The starting design is a nanobody (VHH) directed at the anti-sigma F factor antagonist from Clostridia, and it sits against a largely helical face of that target.

Target sequence: MYLKFDKSLDSLIVHLIGELDHHSAEEVRVKIDDRIERDNITKVILDFSKVTFMDSSGIGAVVGRYKKVSAKGGKICVADVNSSVNRVFELSGLFKIIKKFDNVDEAVRCI

Starting nanobody: EVQLVESGGGVVQPGGSLRLSCVASRITLSDREVAWYRQTPGNQRDWLATIFDGDLTIYADSVKGRFTVSRDNAKNTVYLQMNSLRPEDTALYYCRDFDYGYWGQGTLVTVSS

Computed backbone of the complex, before any changes:
């Protein structure tokens, strides 16, 4: 798993590359949390365009970021989710609390 | 092997209540995402509710306000409290953890006058 960070307007864009699973979830948590704290971020967009697989550890990492951002009065969303990862979000019910966008540009405009 | 087993189903009158149990063997549920589903014959399983790492719960609109999911860490059990039951709640009910995503046999709930 590799992370790349961008900013657009007041949003932190997190590009996730690879598999979001029990091997990578802790690194994802630590790096995202560090960037949120350093830049006092309240809007987070998770770009899933390069994420091929997600398990329950990945769900936990996403939920943890949701809790952290929500505690600051902010918002988190996901963009560009493939069909297999979309199924994980659907089966967990996460789309009830985390909005999905087709792409990062839409997410930046609409978050 | 890891198994999640549903129990607590039965026959109840409309307006009644039931509490379903989801018990795990060989894993601790306290930090895990556990979801409840139901299925009627000829249909896909419908998601009802999820309890996340201890305190966050979310519900499908069809059951929000009537169903409550909770966790008892001492018993390694997740519960689904179902109140104000309706005939359309009649279904086979399942619980599931995503890492060990096997479907059990379920527990049957029948709401009938």
């Amino acid at each position: 798993m590799y992370l790349k960070f961008d900013k657009s307007l007041d949003s932190l864009i997190v590009h996730l590359i690879g598999e979001l699973d029990h091997h990578s979830a802790e690194e994802v948590r630590v790096k995202i949390d560090d960037r949120i704290e350093r830049d006092n971020i309240t809007k987070v967009i998770l770009d899933f365009s390069k994420v091929t697989f997600m398990d329950s550890s990945g769900i936990g990492a996403v939920v943890g970021r949701y809790k952290k951002v929500s505690a600051k009065g902010g918002k988190i969303c996901v963009a560009d989710v493939n069909s297999s990862v979309n199924r994980v979000f659907e089966l967990s019910g996460l789309f009830k609390i985390i909005k999905k966008f087709d792409n990062v540009d839409e997410a930046v405009r609409c978050i | 092997e890891v198994q999640l087993v549903e129990s607590g189903g039965g026959v109840v009158q409309p307006g009644g209540s039931l509490r379903l149990s989801c018990v795990a063997s060989r894993i601790t549920l306290s930090d895990r995402e556990v979801a409840w589903y139901r299925q009627t014959p000829g249909n896909q399983r419908d998601w009802l509710a999820t309890i996340f790492d201890g305190d966050l719960t979310i519900y499908a609109d069809s059951v929000k306000g009537r169903f409550t999911v909770s966790r008892d860490n001492a018993k390694n059990t997740v519960y689904l409290q179902m109140n104000s039951l309706r005939p359309e709640d009649t279904a086979l009910y399942y619980c599931r953890d995503f890492d060990y995503g096997y479907w059990g046999q379920g527990t049957l709930v029948t709401v009938s006058s």

Numbering runs sequentially along each chain, with no antibody numbering scheme. Every structure and binding effect here is a computational prediction, and nothing was measured.

The binder's Glu33, Phe52, Leu56, Ile58 and Phe98 rest on a mostly nonpolar target surface that includes Ile59, Val63, Tyr66, Leu91, Leu94 and Ile97. Its Tyr37 and Thr50 hydrogen-bond to the target backbone, while Asp53 and Asp55 pair with target Lys67, and Asp61 with target Lys96.

Each mutant is made from the incumbent, the best design so far, and compared with it. Edits are always to the binder.

## Mutant 1

Suppose we can only afford edits that improve predicted binding. Does phenylalanine 52 to proline qualify?

Prediction: It doesn't; binding drops sharply. In CDR2, Phe52 lies against the target's Val63 and Leu94, and with proline no reliable pose emerges. Proline removes the aromatic ring and constrains the backbone, and either could be responsible.

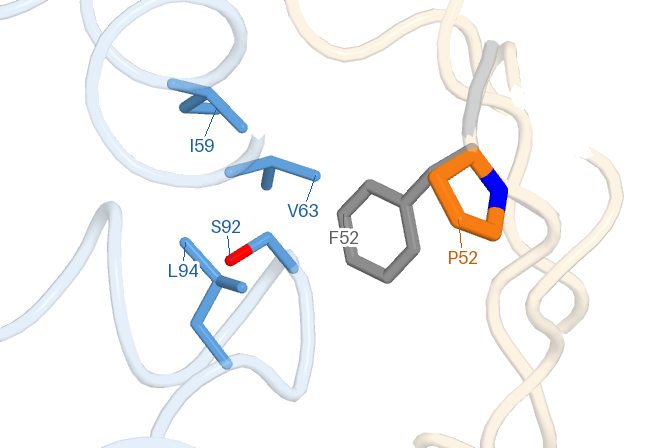
Phenylalanine 52 to proline, overlaid on the earlier pose, with the old side chain gray, the new one orange, and target Ile59, Val63, Ser92 and Leu94 blue. Throughout, dashed lines are the polar contacts of just the one model drawn; only those that persist from model to model count as bonds in the text.

## Mutant 2

The claim is that isoleucine 58 to glutamine improves predicted binding. Do you agree?

Prediction: Disagree; it binds far worse. Ile58, also in CDR2, covers the target's Gly93 and Ile97, whereas the mutant cannot be placed with confidence. A polar amide probably suits this nonpolar spot poorly.

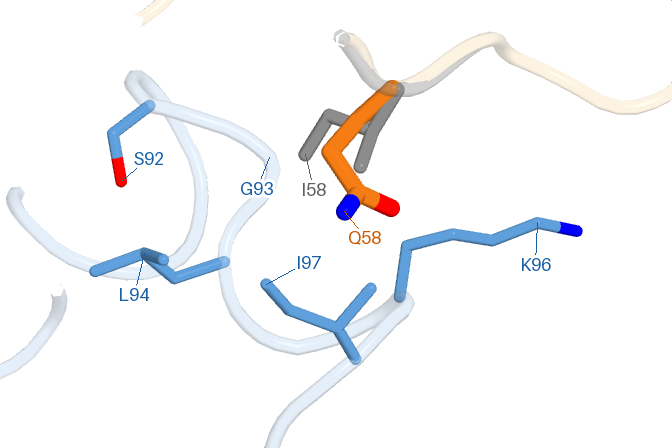
Isoleucine 58 to glutamine, overlaid on the earlier pose, near target Gly93, Lys96 and Ile97.

## Mutant 3

What is your verdict on glycine 54 to glutamate: tighter, looser or the same?

Prediction: Tighter. Neither residue keeps a steady hold on the target from this CDR2 position, so the contacts leave the gain unexplained. Glu54 is carried forward.

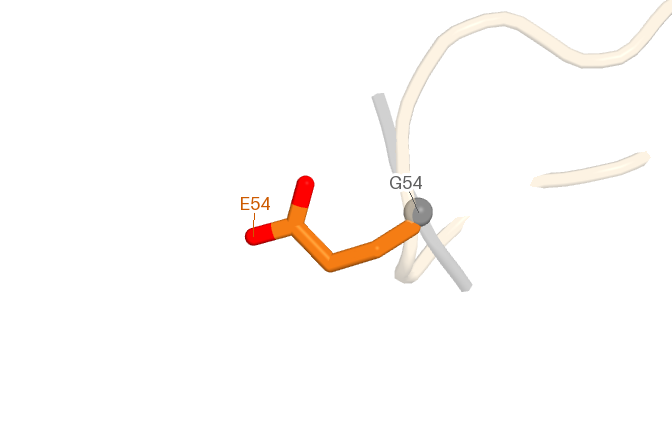
Glycine 54 to glutamate, with no target residue close enough to draw.

## Mutant 4

If only predicted gains earn a place, does glutamate 33 to histidine earn one?

Prediction: It does; binding rises greatly. In CDR1, Glu33 merely leans on the target's Ile59. Histidine keeps that contact, rests against target Ser56, and hydrogen-bonds to the backbone of Ser56 and Gly60. A ring that can both pack and hydrogen-bond seems well matched to this helix. His33 joins the incumbent.

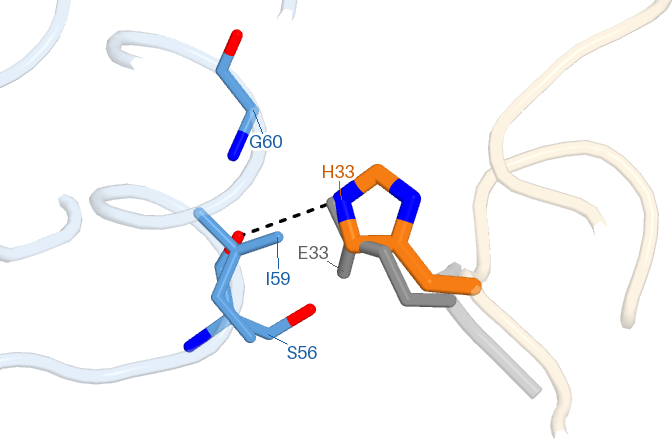
Glutamate 33 to histidine, beside target Ser56, Ile59 and Gly60.

## Mutant 5

Take histidine 33 to phenylalanine, isoleucine 58 to valine and phenylalanine 98 to leucine together. Would you agree that they make a better predicted binder?

Prediction: Disagree; it is much worse. Phe33 cannot make histidine's side-chain hydrogen bonds and ends up on another patch, the target's Val63, Tyr66, Lys67, Leu94 and Ile97. Val58 touches target Lys96 in place of Gly93 and Ile97. In CDR3, Leu98 keeps target Ser92 but gives up Ile59 and Leu91, and the binder's Phe52 also leaves Ile59. No single edit can be assigned the blame.

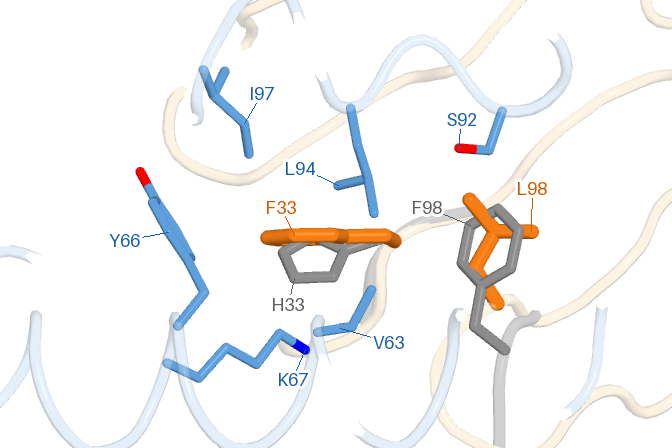
Histidine 33 to phenylalanine and phenylalanine 98 to leucine, with the old binder overlaid on the new pose, near target Val63, Tyr66, Lys67, Ser92, Leu94 and Ile97.

## Mutant 6

Is phenylalanine 52 to methionine tighter, looser or the same?

Prediction: Far looser. The incumbent's Phe52 spans the target's Ile59, Val63 and Leu94. Methionine misses Ile59, and the binder's Ile58 slips from target Gly93 to Lys96. Being nonpolar is apparently insufficient here; the ring's broad, rigid shape may matter too.

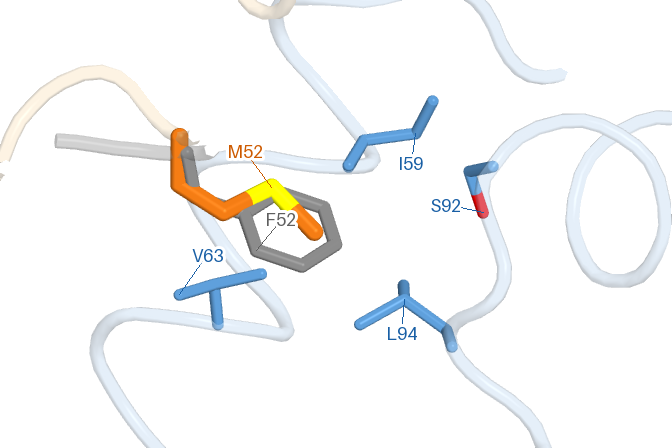
Phenylalanine 52 to methionine, among target Ile59, Val63, Ser92 and Leu94.

## Mutant 7

With a budget for predicted improvements only, would you pay for arginine 96 to tyrosine?

Prediction: No; binding goes down. Arg96 in CDR3 sits near the target's Arg87, while tyrosine makes no lasting contact. Separating like charges would ordinarily help, so the contacts do not account for this loss.

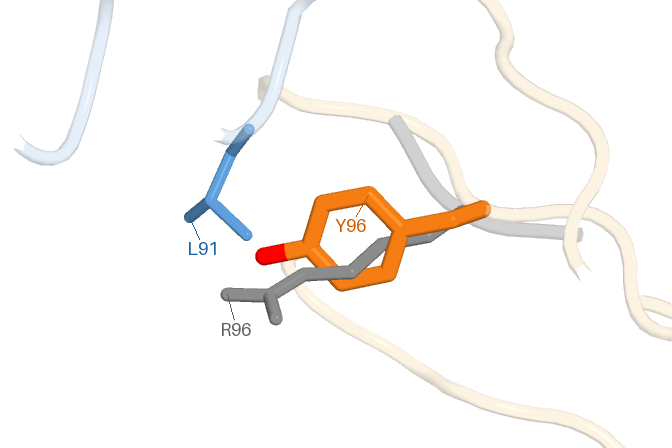
Arginine 96 to tyrosine, with target Leu91.

## Mutant 8

Someone claims that aspartate 31 to asparagine beats the incumbent in predicted binding. Agree or disagree?

Prediction: Disagree; they are about equal. This CDR1 position has no steady target contact with either residue, which may be why its charge matters little. The incumbent stays.

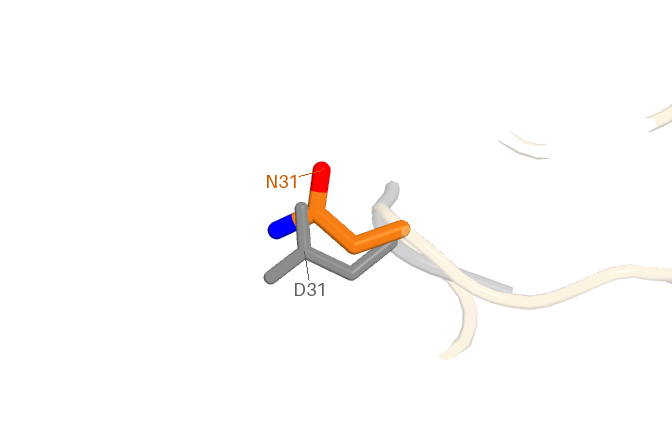
Aspartate 31 to asparagine, with no target residue within drawing range.

## Mutant 9

How would you call aspartate 55 to glutamate, arginine 96 to histidine and aspartate 99 to serine together: tighter, looser or the same?

Prediction: Looser. The incumbent's Asp55 no longer holds the target, and the longer Glu55 reaches a salt bridge with target Lys67. His96 removes the like charge near target Arg87. Ser99 hydrogen-bonds to target Ser56, which Asp99 only grazes. However, the binder's His33 loses its bond to the Ser56 backbone, and Phe98 loses target Ile59. Those losses may outweigh the gains, though we cannot separate the edits.

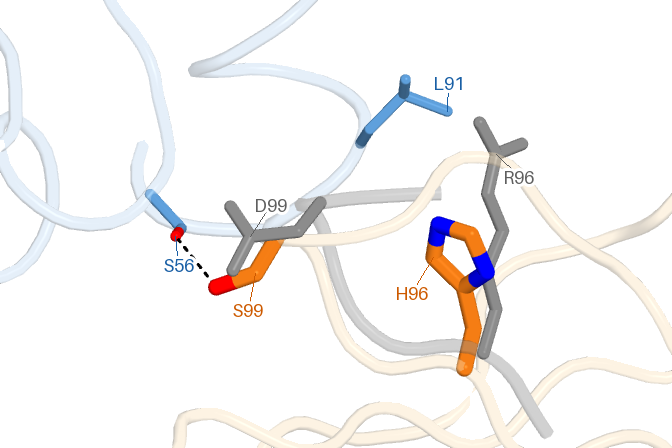
Aspartate 99 to serine and arginine 96 to histidine, with target Ser56 and Leu91.

## Mutant 10

We are keeping only predicted gains. Does serine 30 to arginine qualify?

Prediction: It doesn't; binding is essentially flat. Neither side chain engages the target steadily from this part of CDR1, so the added charge seems to have nothing to act on.

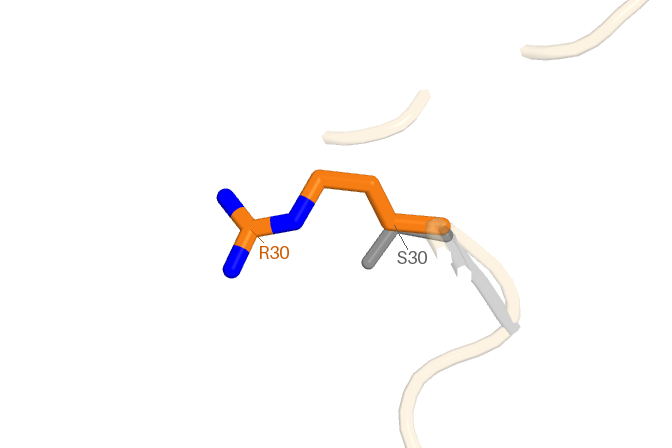
Serine 30 to arginine, with no target residue near enough to show.

## Mutant 11

Consider the claim that histidine 33 to glutamate, glutamate 54 to glycine and phenylalanine 98 to asparagine together improve predicted binding. Does it hold?

Prediction: No; binding is far worse, and no dependable pose is found. The first two edits undo the earlier gains, leaving the starting design with Asn98. Since the start does settle on the target, this suggests that a small polar residue cannot replace Phe98 against target Ile59, Leu91 and Ser92.

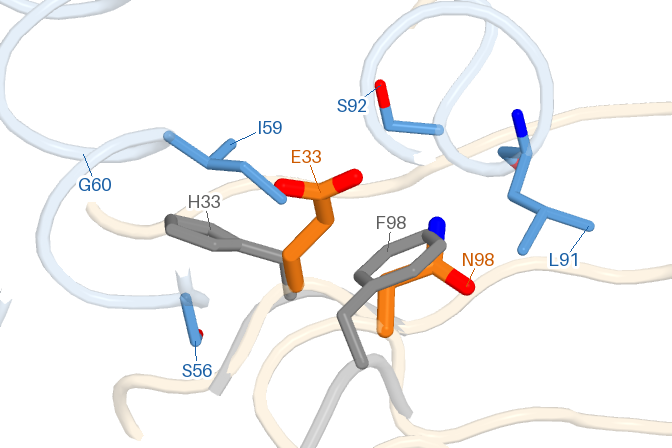
Histidine 33 to glutamate and phenylalanine 98 to asparagine, overlaid on the earlier pose, near target Ser56, Ile59, Gly60, Leu91 and Ser92.

## Mutant 12

What verdict would you give phenylalanine 52 to serine: tighter, looser or unchanged?

Prediction: Much looser. Serine loses the ring's contacts with target Ile59, Val63 and Leu94, and the binder shifts. Its His33, Leu56 and Ile58 let go of target Gly60, Tyr66 and Gly93, respectively. New polar links, including a salt bridge from binder Glu54 to target Arg29, apparently cannot compensate.

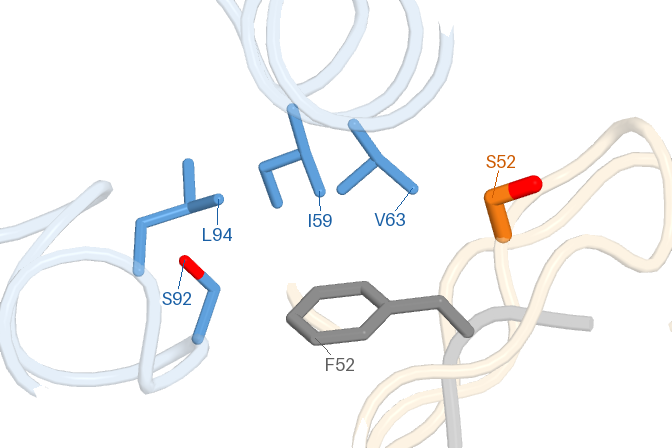
Phenylalanine 52 to serine, with target Ile59, Val63, Ser92 and Leu94.

## Mutant 13

If an edit must raise predicted binding to be worth making, is isoleucine 58 to valine worth it?

Prediction: No; binding is about level. Valine keeps the target's Gly93 and trades Ile97 for Lys96. A slightly smaller nonpolar residue seems tolerated, so this edit alone is unlikely to explain mutant 5. Ile58 stays.

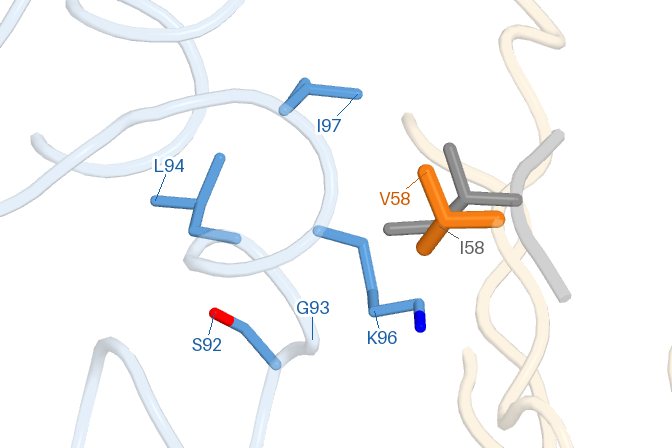
Isoleucine 58 to valine, beside target Gly93, Lys96 and Ile97.

## Mutant 14

Agree or disagree: aspartate 55 to tyrosine gives a better predicted binder?

Prediction: Disagree; it binds worse. Where Asp55 has no steady contact, tyrosine just brushes target Lys67. The binder's Leu56 gains contact with that lysine, but His33 loses its hydrogen bonds to the target's Ser56 and Gly60 backbone. The added bulk may nudge the binder out of position.

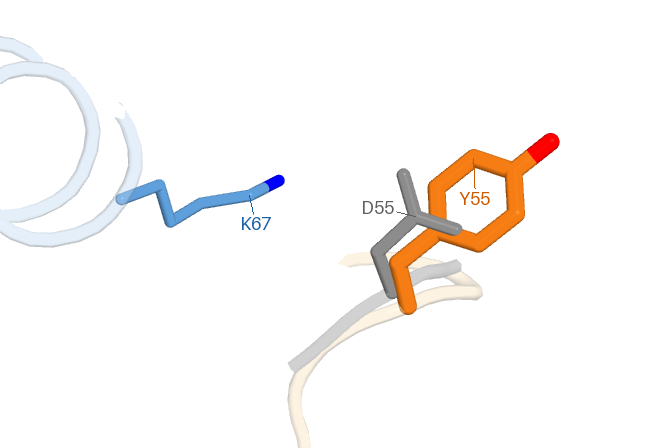
Aspartate 55 to tyrosine, near target Lys67.

## Mutant 15

Combine serine 30 to arginine, aspartate 31 to asparagine and leucine 56 to phenylalanine. Tighter, looser or the same?

Prediction: Tighter. Arg30 and Asn31 still have no steady target contact. In CDR2, the incumbent's Leu56 touches only target Tyr66, whereas phenylalanine also reaches Val63, Lys67 and Ile97. The other two edits were each neutral alone, so the ring's wider coverage is the likely cause, although it was not tested by itself. All three are carried forward.

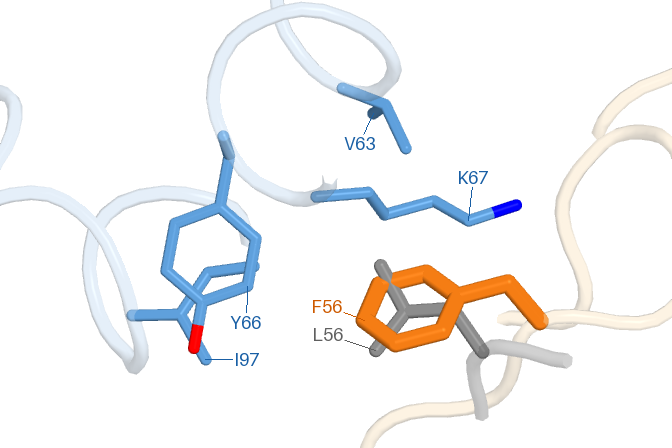
Leucine 56 to phenylalanine, against target Val63, Tyr66, Lys67 and Ile97.

## Mutant 16

On a budget reserved for predicted gains, does phenylalanine 52 to tyrosine make the cut?

Prediction: It doesn't; binding falls. Tyrosine preserves the contacts with target Ile59, Val63 and Leu94 and adds a hydrogen bond to the Ser92 backbone. The contacts alone do not explain the loss, but burying a hydroxyl may cost more than its bond returns.

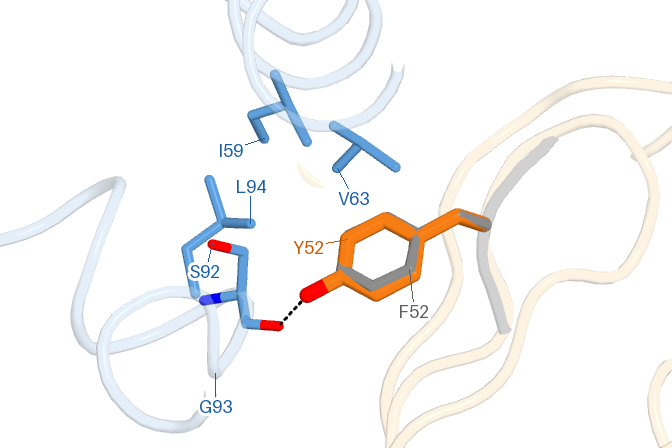
Phenylalanine 52 to tyrosine, among target Ile59, Val63, Ser92, Gly93 and Leu94.

## Mutant 17

The claim is that histidine 33 to asparagine strengthens predicted binding. Is it justified?

Prediction: No; binding weakens. Asparagine keeps the hydrogen bond to the target's Ser56 backbone and adds one to its side chain, but loses histidine's packing against Ser56 and Ile59. The binder's Asp99 also exchanges its hydrogen bond to Ser56 for simple contact. Hydrogen bonding alone seems insufficient at this position.

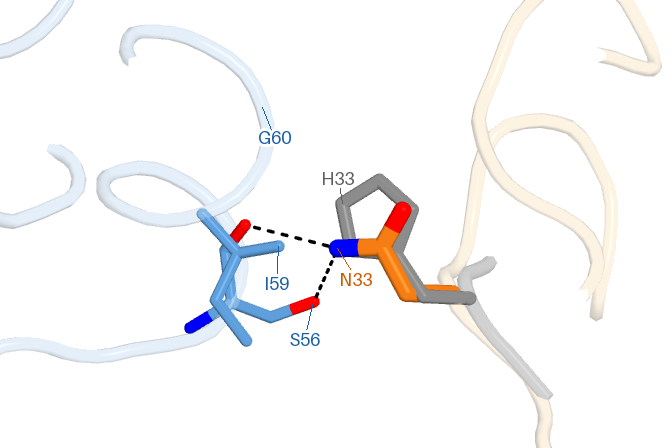
Histidine 33 to asparagine, beside target Ser56, Ile59 and Gly60.

## Mutant 18

What is your verdict on alanine 35 to lysine, isoleucine 58 to arginine and phenylalanine 98 to leucine together: tighter, looser or the same?

Prediction: Far looser, with no trustworthy pose. Ala35 in CDR1 skims target Leu91, Ile58 covers Gly93 and Ile97, and Phe98 meets Ile59, Leu91 and Ser92. Putting long, charged side chains on this largely nonpolar surface while removing a ring plausibly disrupts it, but the individual effects are unknown.

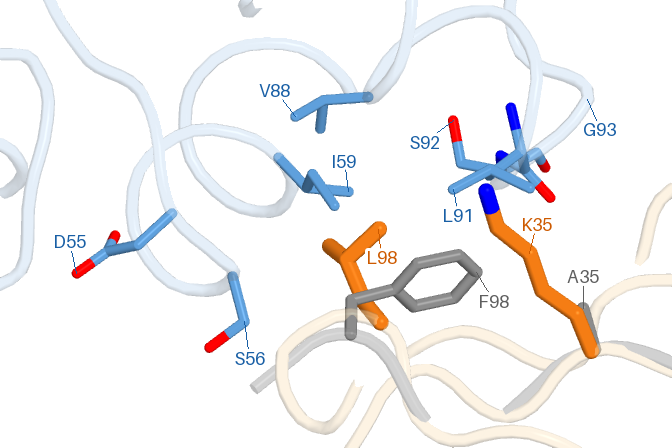
Phenylalanine 98 to leucine and alanine 35 to lysine, overlaid on the earlier pose, near target Ser56, Ile59, Val88, Leu91 and Ser92.

## Mutant 19

If we accept only predicted improvements, do we accept phenylalanine 52 to lysine?

Prediction: We don't; binding falls steeply, and the pose becomes uncertain. A charged, flexible side chain is probably a poor substitute for a ring nestled among the target's Ile59, Val63 and Leu94.

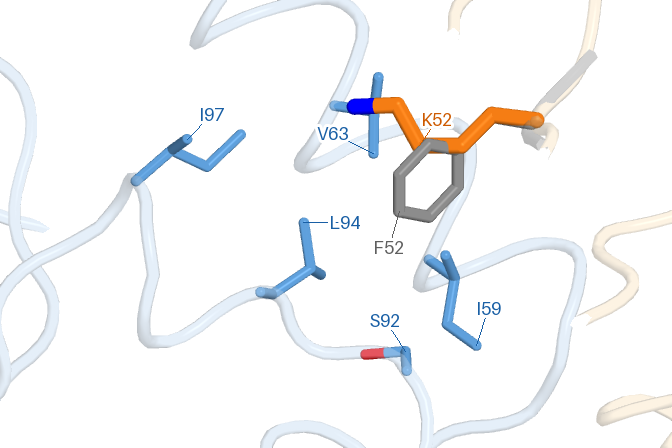
Phenylalanine 52 to lysine, overlaid on the earlier pose, near target Ile59, Val63, Leu94 and Ile97.

## The resulting design

The overall best is mutant 15, predicted to bind far better than the start, with a confidently modelled interface. It carries Arg30, Asn31, His33, Glu54 and Phe56. In this model, Glu54 forms a salt bridge with target Lys67.

Final nanobody: EVQLVESGGGVVQPGGSLRLSCVASRITLRNRHVAWYRQTPGNQRDWLATIFDEDFTIYADSVKGRFTVSRDNAKNTVYLQMNSLRPEDTALYYCRDFDYGYWGQGTLVTVSS

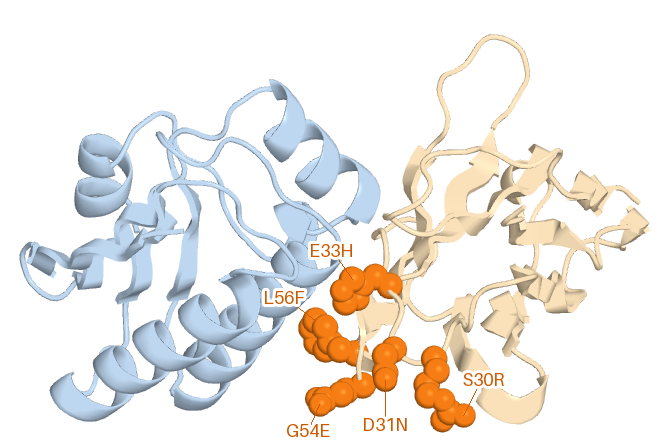
The whole final complex, with the target pale blue, the binder pale orange, and side chains that differ from the start as orange spheres.

## What this target wants

The predictions favor nonpolar coverage of the target's Ile59, Val63, Tyr66, Leu91, Leu94 and Ile97. On the binder, that means phenylalanine at 52, where every replacement fared worse, and probably at 56 and 98, where the evidence comes from combined edits. Position 58 suits isoleucine or valine. Position 33 favors histidine, which both packs on the target helix and hydrogen-bonds to its backbone at Ser56.

Around this core, the best model has binder Glu54 and Asp61 pairing with target Lys67 and Lys96, and Asp99 hydrogen-bonding to target Ser56. The framework's Tyr37, Trp47 and Thr50 hold the target stretch from Leu91 to Lys96, though they were never varied. Binder positions 30 and 31 appear tolerant.

The predictions argue against polar or charged residues in place of the binder's Phe52, Ile58 or Phe98, against a bulky ring at 55, and against replacing its Arg96 merely to relieve a like charge. They also disfavor gaining a hydrogen bond or salt bridge at the expense of the core's close fit.